# Designing a minibinder for a Cellulomonas ThuA domain-containing protein

Target sequence: MTSTDTTATDPAPRRTAVVLTSSGPAYADPWHDLTGVAATIAELLAETGFEVEVRDDVAAALEDHAGRSLVVVSCSGAVDGEGRDQELAEADRVGAALDRHAAAGGPVLAVHAGGMAFPAVPSWHALLGARWVHGTSGHPDLGLCTVQVDRGAHPVTADLADVTLEDERYSDLDVAPDRQPLVTHEHDGRTHPLVLVGTLPSGSRAVYDALGHDARSYASAERRELLRREARWAAGLPPVA

Starting 69-residue binder: MKFLEKLLKKEGDLTEKEREELVEFLFELFKKYLPDFDSDEEYKRLKGSDVDELKRVYEFFKKNYKIPV

A model of the two together, with the target as the first chain:
Amino acid sequence: MTSTDTTATDPAPRRTAVVLTSSGPAYADPWHDLTGVAATIAELLAETGFEVEVRDDVAAALEDHAGRSLVVVSCSGAVDGEGRDQELAEADRVGAALDRHAAAGGPVLAVHAGGMAFPAVPSWHALLGARWVHGTSGHPDLGLCTVQVDRGAHPVTADLADVTLEDERYSDLDVAPDRQPLVTHEHDGRTHPLVLVGTLPSGSRAVYDALGHDARSYASAERRELLRREARWAAGLPPVA
Amino acid sequence: MKFLEKLLKKEGDLTEKEREELVEFLFELFKKYLPDFDSDEEYKRLKGSDVDELKRVYEFFKKNYKIPV
Repeated sequence: MTSTDTTATDPAPRRTAVVLTSSGPAYADPWHDLTGVAATIAELLAETGFEVEVRDDVAAALEDHAGRSLVVVSCSGAVDGEGRDQELAEADRVGAALDRHAAAGGPVLAVHAGGMAFPAVPSWHALLGARWVHGTSGHPDLGLCTVQVDRGAHPVTADLADVTLEDERYSDLDVAPDRQPLVTHEHDGRTHPLVLVGTLPSGSRAVYDALGHDARSYASAERRELLRREARWAAGLPPVA
Repeated sequence: MKFLEKLLKKEGDLTEKEREELVEFLFELFKKYLPDFDSDEEYKRLKGSDVDELKRVYEFFKKNYKIPV
């Protein structure tokens, strides 16, 4: 996978993307319009130059795309019932595909419910570096909010202003210590990350964007640009097209 | 149940009583099909949700668990 040559330490940019979605019962939950959000994400990525495939056959899609595409996790995780059973039956396949993806320096972007995805797959939690923790994580009610952009800290957020949008502001996420917050919000006297980036030893870039409850999140041009930049950066492309 | 008929036929807004009945119906679906969640937290979320969110929850159960119409 990696070479001892200096020119082979960074993975090649990815110009294809797979957007994982679901309408249930697996890889879904009752609270999110995952297929609607996935369609919006696919449109944004296509606008900025990706060849995009939207897939709801999650394990097979990961197997098809491992190592060669930006993997966009826009699905969720079933916490119980038939959906959980179906996910458990595929968990080894999902884990193996994600391991291959990471070993090849493959990039990931998870959106909102994607922080709940693959609860039985430790490879995902390690790769993404963030997760929703049932019983601990929470959020204020869906509503109009302004989130703080750390402009100038990273190429993704260079010259971007704070974003006002209608969304849920996730709080008390479980976040790996090596991830850099690019977008935050203040809640109950504490600062909470909403967009987190990292580069793993393999060269894989990971972005968790906790915003994106439904299509309303993407109404603002600033919000749409942030997502496009996240995808491009994750894929090894210049964030500004 | 009258709220289901309104949702299926897309007739008029739910009355407050119908909304409360929808919340209780959905809570029973959570208990039946998704019993490992914290029931107090799910109930609070249902109570605080607008009708469009409740409809989304209903459609999830309808599609995936073949509940009665």

The site consists mostly of target loops, where P25, P30, W31 and V79 offer nonpolar surface among acidic residues such as D33, D80, D141 and E168, with R84 and R216 on nearby helices. All structures and binding effects here are computed, and only experiments could confirm them.

Each trial makes substitutions in the reference, the best binder so far.

## Trial 1

What do D36R, L46D and R56M do to the starting binder?

Predicted binding is far weaker. No reliable pose emerges, so the explanation rests on the old contacts. Binder D36 and R56 form salt bridges with target R84 and D214, respectively, while L46 lies against target W31. The substitutions remove both charge pairings and put an acid where a hydrophobic side chain meets the tryptophan.

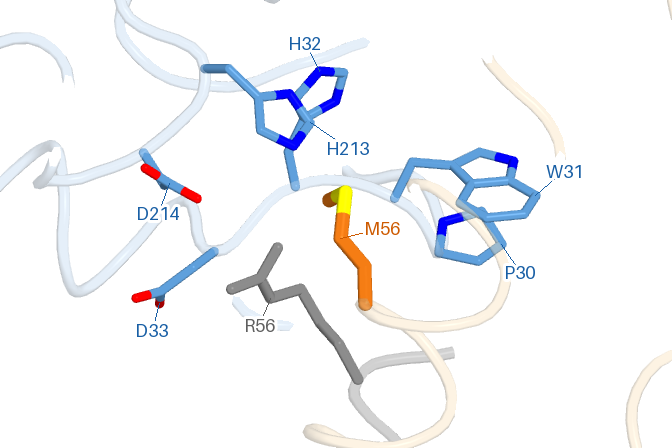
R56M laid onto the earlier pose near target H32, D33 and D214, with the old side chain gray, the new one orange and target residues blue. These views use one predicted model apiece and draw its polar contacts as dashes; some don't hold up in repeat predictions, and the text doesn't count them.

## Trial 2

How does the binder fare with E42Q, S49A and N64R?

It is predicted to bind better and becomes the reference. Q42, in helix 3, keeps the hydrogen bond to target W31 without a negative charge, and loop residue A49 rests against that ring, which serine only grazed. In helix 4, R64 trades asparagine's hydrogen bond to the target S23 backbone for one to P25, and adds a salt bridge with target D80. A less negative binder plausibly suits this acidic site, though no substitution is isolated.

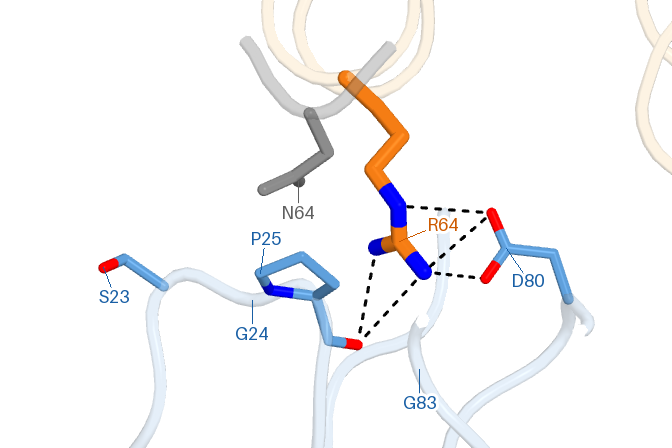
N64R beside target S23, P25 and D80.

## Trial 3

What follows from R45F, R56A and Y65L?

The set is predicted to be very harmful, leaving no dependable pose. In the reference, R45 touches target W31 and pairs with E168, R56 pairs with target D214, and Y65 hydrogen-bonds to target D80. The nonpolar replacements cannot supply those polar bonds.

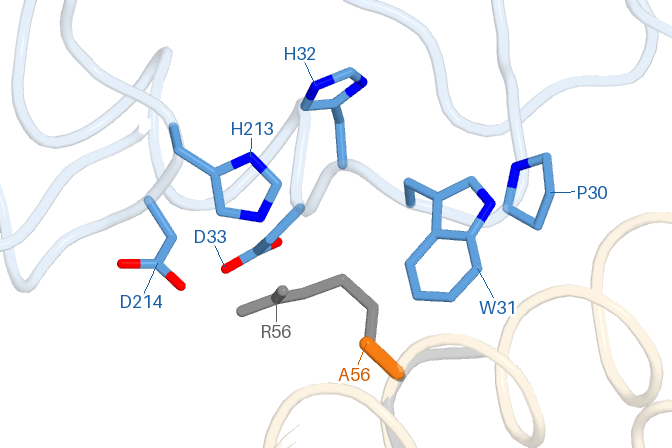
R56A laid onto the earlier pose near target H32, D33 and D214.

## Trial 4

What is the effect of K31V, G48R and R56Q?

The modelled interaction gets stronger, and this becomes the reference. R48, in helix 3, forms a salt bridge with target D141, which glycine hardly reached. Q56 gives up the bridge to target D214 but hydrogen-bonds to the target backbone at P30 and H32, and ends arginine's like-charge encounter with target R216. Either change could help. Binder position 31 makes no lasting contact before or after.

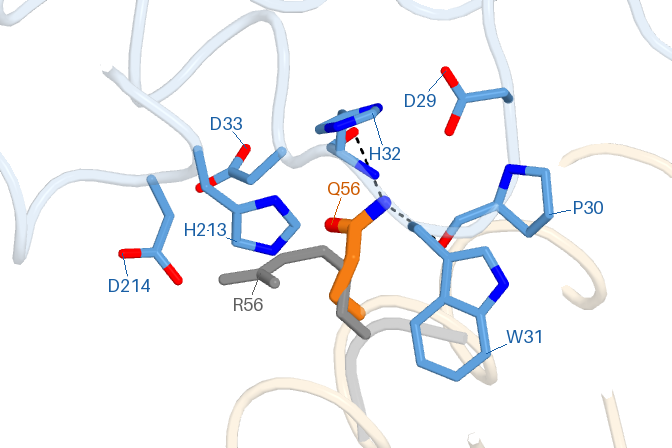
R56Q beside target P30, W31, H32 and D33.

## Trial 5

How do R45P, L46V and F60W affect the complex?

They are computed to be strongly unfavorable, with no trustworthy pose. Proline removes the bridge to target E168 and may distort helix 3, while valine has less reach toward target W31. Tryptophan may crowd the space F60 occupies against target D29, P30 and V79.

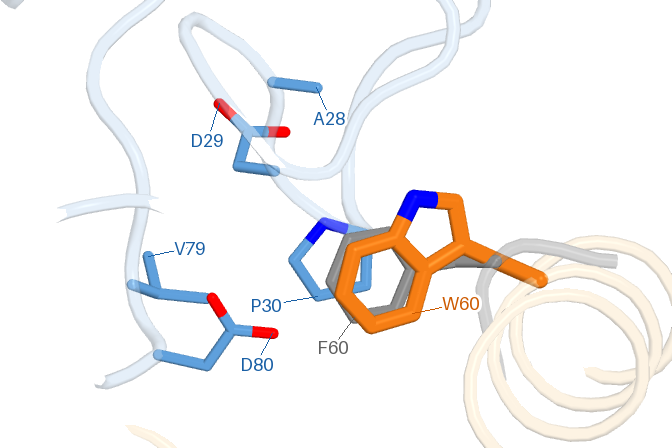
F60W near target D29, P30 and V79.

## Trial 6

What happens with Q56S, F60L and R64F?

Predicted binding is weaker, and the pose moves. S56 makes no steady contact, forfeiting glutamine's backbone bonds. L60 stays on target P30 but leaves V79. F64 spreads from target P25 across neighboring loop residues, yet this broader contact does not rescue the combination.

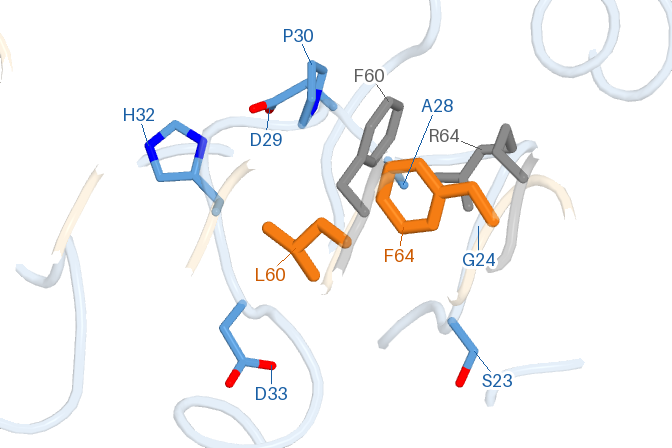
R64F and F60L near target S23, A28, P30 and H32.

## Trial 7

Where do F30Y, R64I and Y65K lead?

The variant is predicted to bind much worse, in an altered pose. Binder residue 30, in helix 2, leaves target P30 and W31 and hydrogen-bonds to E166. I64 moves from target P25 to S220, and K65 loses tyrosine's bond to target D80.

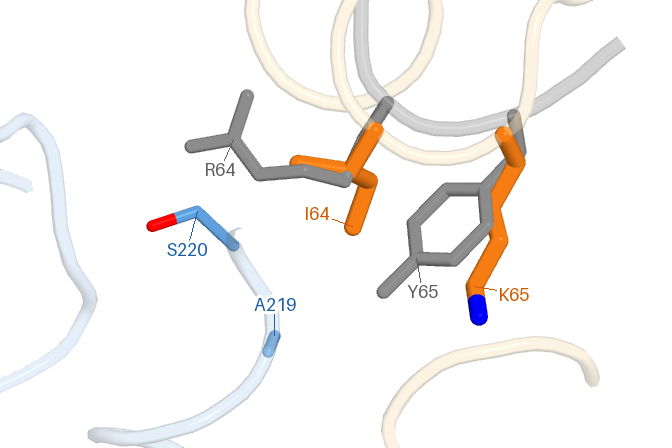
R64I and Y65K near target A219 and S220, with the old binder laid onto the new pose.

## Trial 8

How does the reference respond to F37R, D50S and Q56F?

The modelled interaction gets much weaker. In the binder's loops, R37 keeps target V79 but loses P30, and S50 drops a salt bridge to target R216, along with a like-charge approach to E166. F56 still touches target P30, H32 and D33, but its ring cannot replace glutamine's hydrogen bonds.

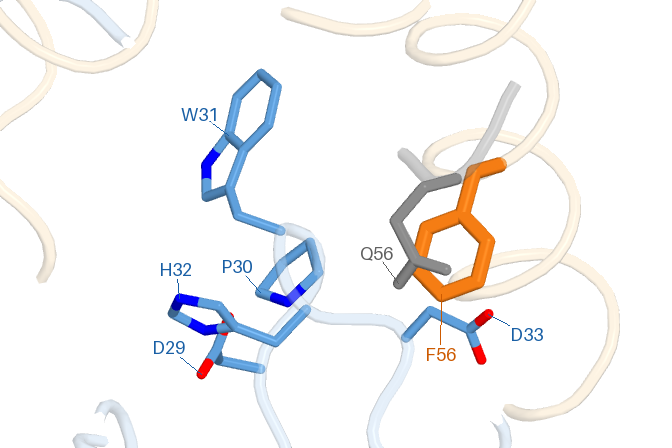
Q56F beside target P30, H32 and D33.

## Trial 9

What comes of D36E, F37M and S39P?

They are predicted to be harmless but bring no clear gain, so the reference stays. E36 preserves the salt bridge to target R84, and M37 covers target P30 and V79 as phenylalanine does. Binder position 39 remains without steady contact. Conserving charge and hydrophobic reach seems sufficient here.

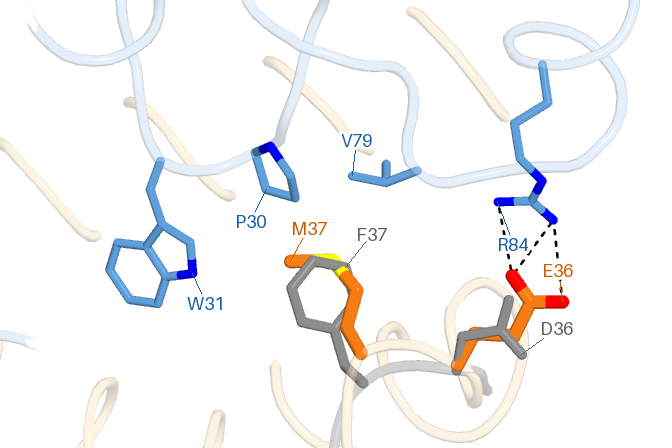
F37M and D36E beside target P30, V79 and R84.

## Trial 10

What do F37H, F60L and R64K do together?

Predicted binding is far weaker, with the binder repositioned. H37 and L60 both leave target P30 and V79, the first making a backbone hydrogen bond with target D80, the second moving to target W31 and H32. K64 slips from target P25 to G24 and A28. Uncovering the nonpolar patch is a likely cost.

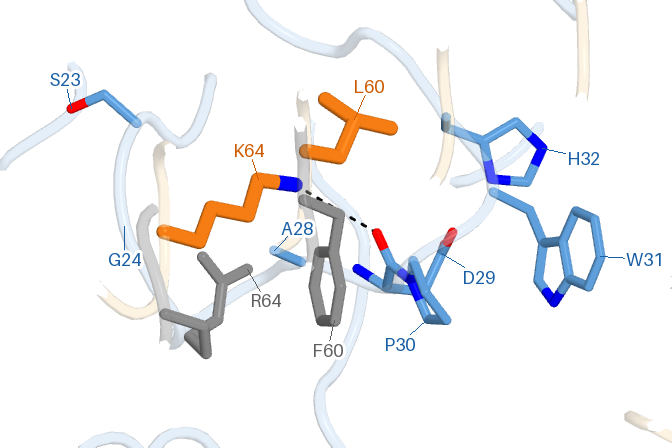
R64K and F60L near target G24, A28, W31 and H32.

## Trial 11

How does a variant with F37I, L46D and Y65L compare?

It is predicted to bind far worse, again sitting differently. I37 exchanges target P30 and V79 for D80, D46 loses target W31, and L65 loses the bond to target D80. Even the unchanged binder F30 comes away from target P30 and W31, suggesting that the hydrophobic contacts support one another.

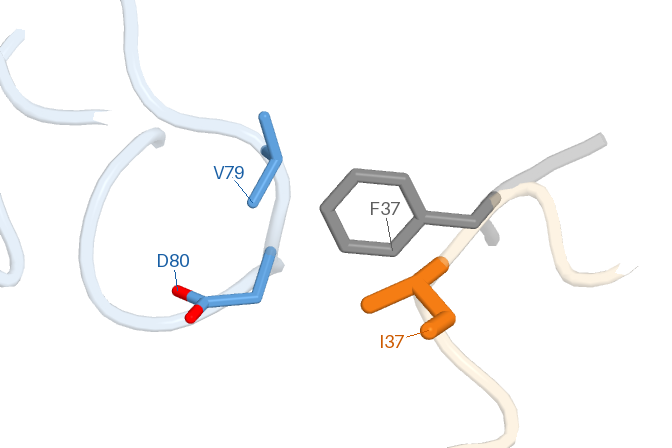
F37I near target V79 and D80, with the old binder laid onto the new pose.

## Trial 12

What results from D50S, Q56N and R64Y?

The combination is computed to be highly unfavorable. S50 again loses target R216. The shorter N56 keeps the backbone bond to target P30 but misses H32 and no longer touches W31. Y64 gains bonds to the target backbone at S23 and G24, apparently without compensating.

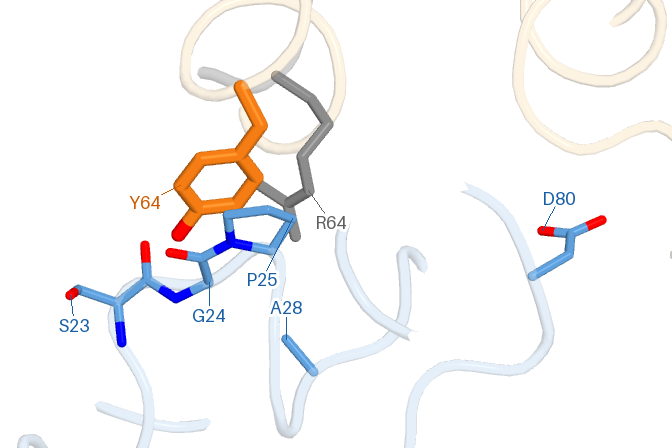
R64Y beside target S23, G24 and P25.

## Trial 13

What about F30Q, L34N and R45L?

These are predicted to be severely harmful, and the binder finds no convincing pose. Polar amides replace F30 and L34, which together cover target P30, W31 and V79, while leucine cannot maintain R45's bridge to target E168.

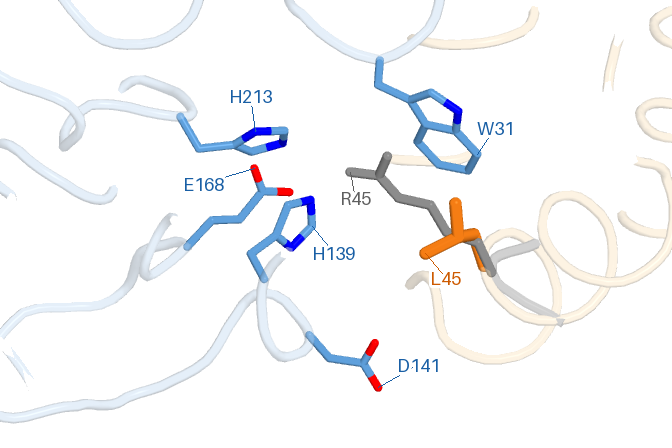
R45L laid onto the earlier pose near target W31 and E168.

## Trial 14

How do F30T, R45W and V57F change the interaction?

In the model it gets much weaker. Small T30 loses touch with the target, and W45 keeps target W31 but sacrifices the E168 bridge. F57, in helix 4, reaches target P30 as well as W31, yet binder L34, F37 and L46 all lose contact with one or the other.

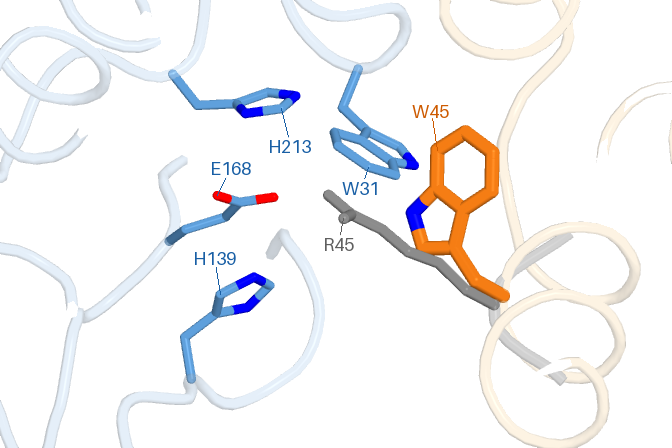
R45W beside target W31 and E168.

## Trial 15

What is the outcome of F30Y, Q56I and R64Q?

Predicted binding is much weaker. Y30 keeps target P30 and hydrogen-bonds to W31, and Q64 stays on target P25. I56 retains contact with target W31, H32 and D33 but loses the backbone bonds. That loss may matter, as may binder L34 and F60 leaving target V79.

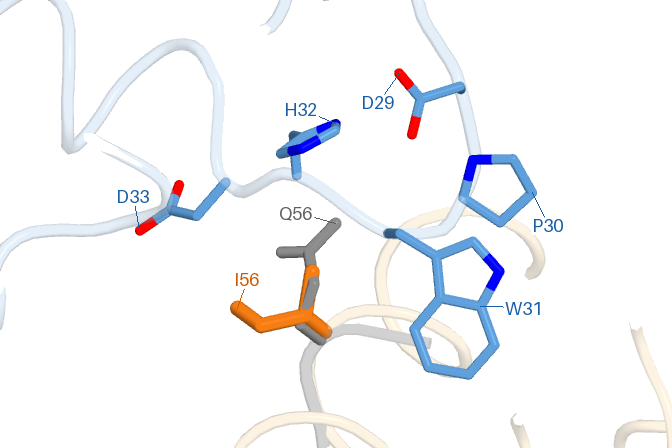
Q56I beside target P30, W31, H32 and D33.

## What the predictions favor

The best design comes from trial 4. It carries E42Q, S49A, N64R, K31V, G48R and R56Q, and is predicted to bind far better than the start.

Final sequence: MKFLEKLLKKEGDLTEKEREELVEFLFELFVKYLPDFDSDEQYKRLKRADVDELKQVYEFFKKRYKIPV

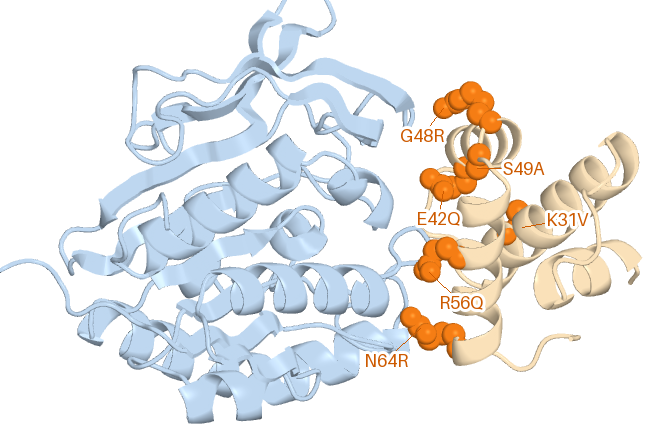
The final complex, with the target pale blue, the binder pale orange and side chains differing from the start as orange spheres.

Because substitutions come in groups, each positional preference is an inference. The predictions favor hydrophobic cover over target P30, W31 and V79, supplied by binder F30, L34, L46, A49, V57, F60 and phenylalanine or methionine at 37.

Around that patch they favor matched charges: binder R45 and R48 facing target E168 and D141, an acid at 36 facing target R84, and D50 facing target R216. Binder Q56 bonds to the target backbone, Q42 to target W31, and Y65 to target D80. R64 rests on target P25, although its early bridge to D80 does not persist.

The predictions argue against placing polar or charged side chains on the hydrophobic patch, removing R45's charge, or replacing Q56 with a shorter or nonpolar residue. Extra contact from a large ring does not reliably make up for such losses.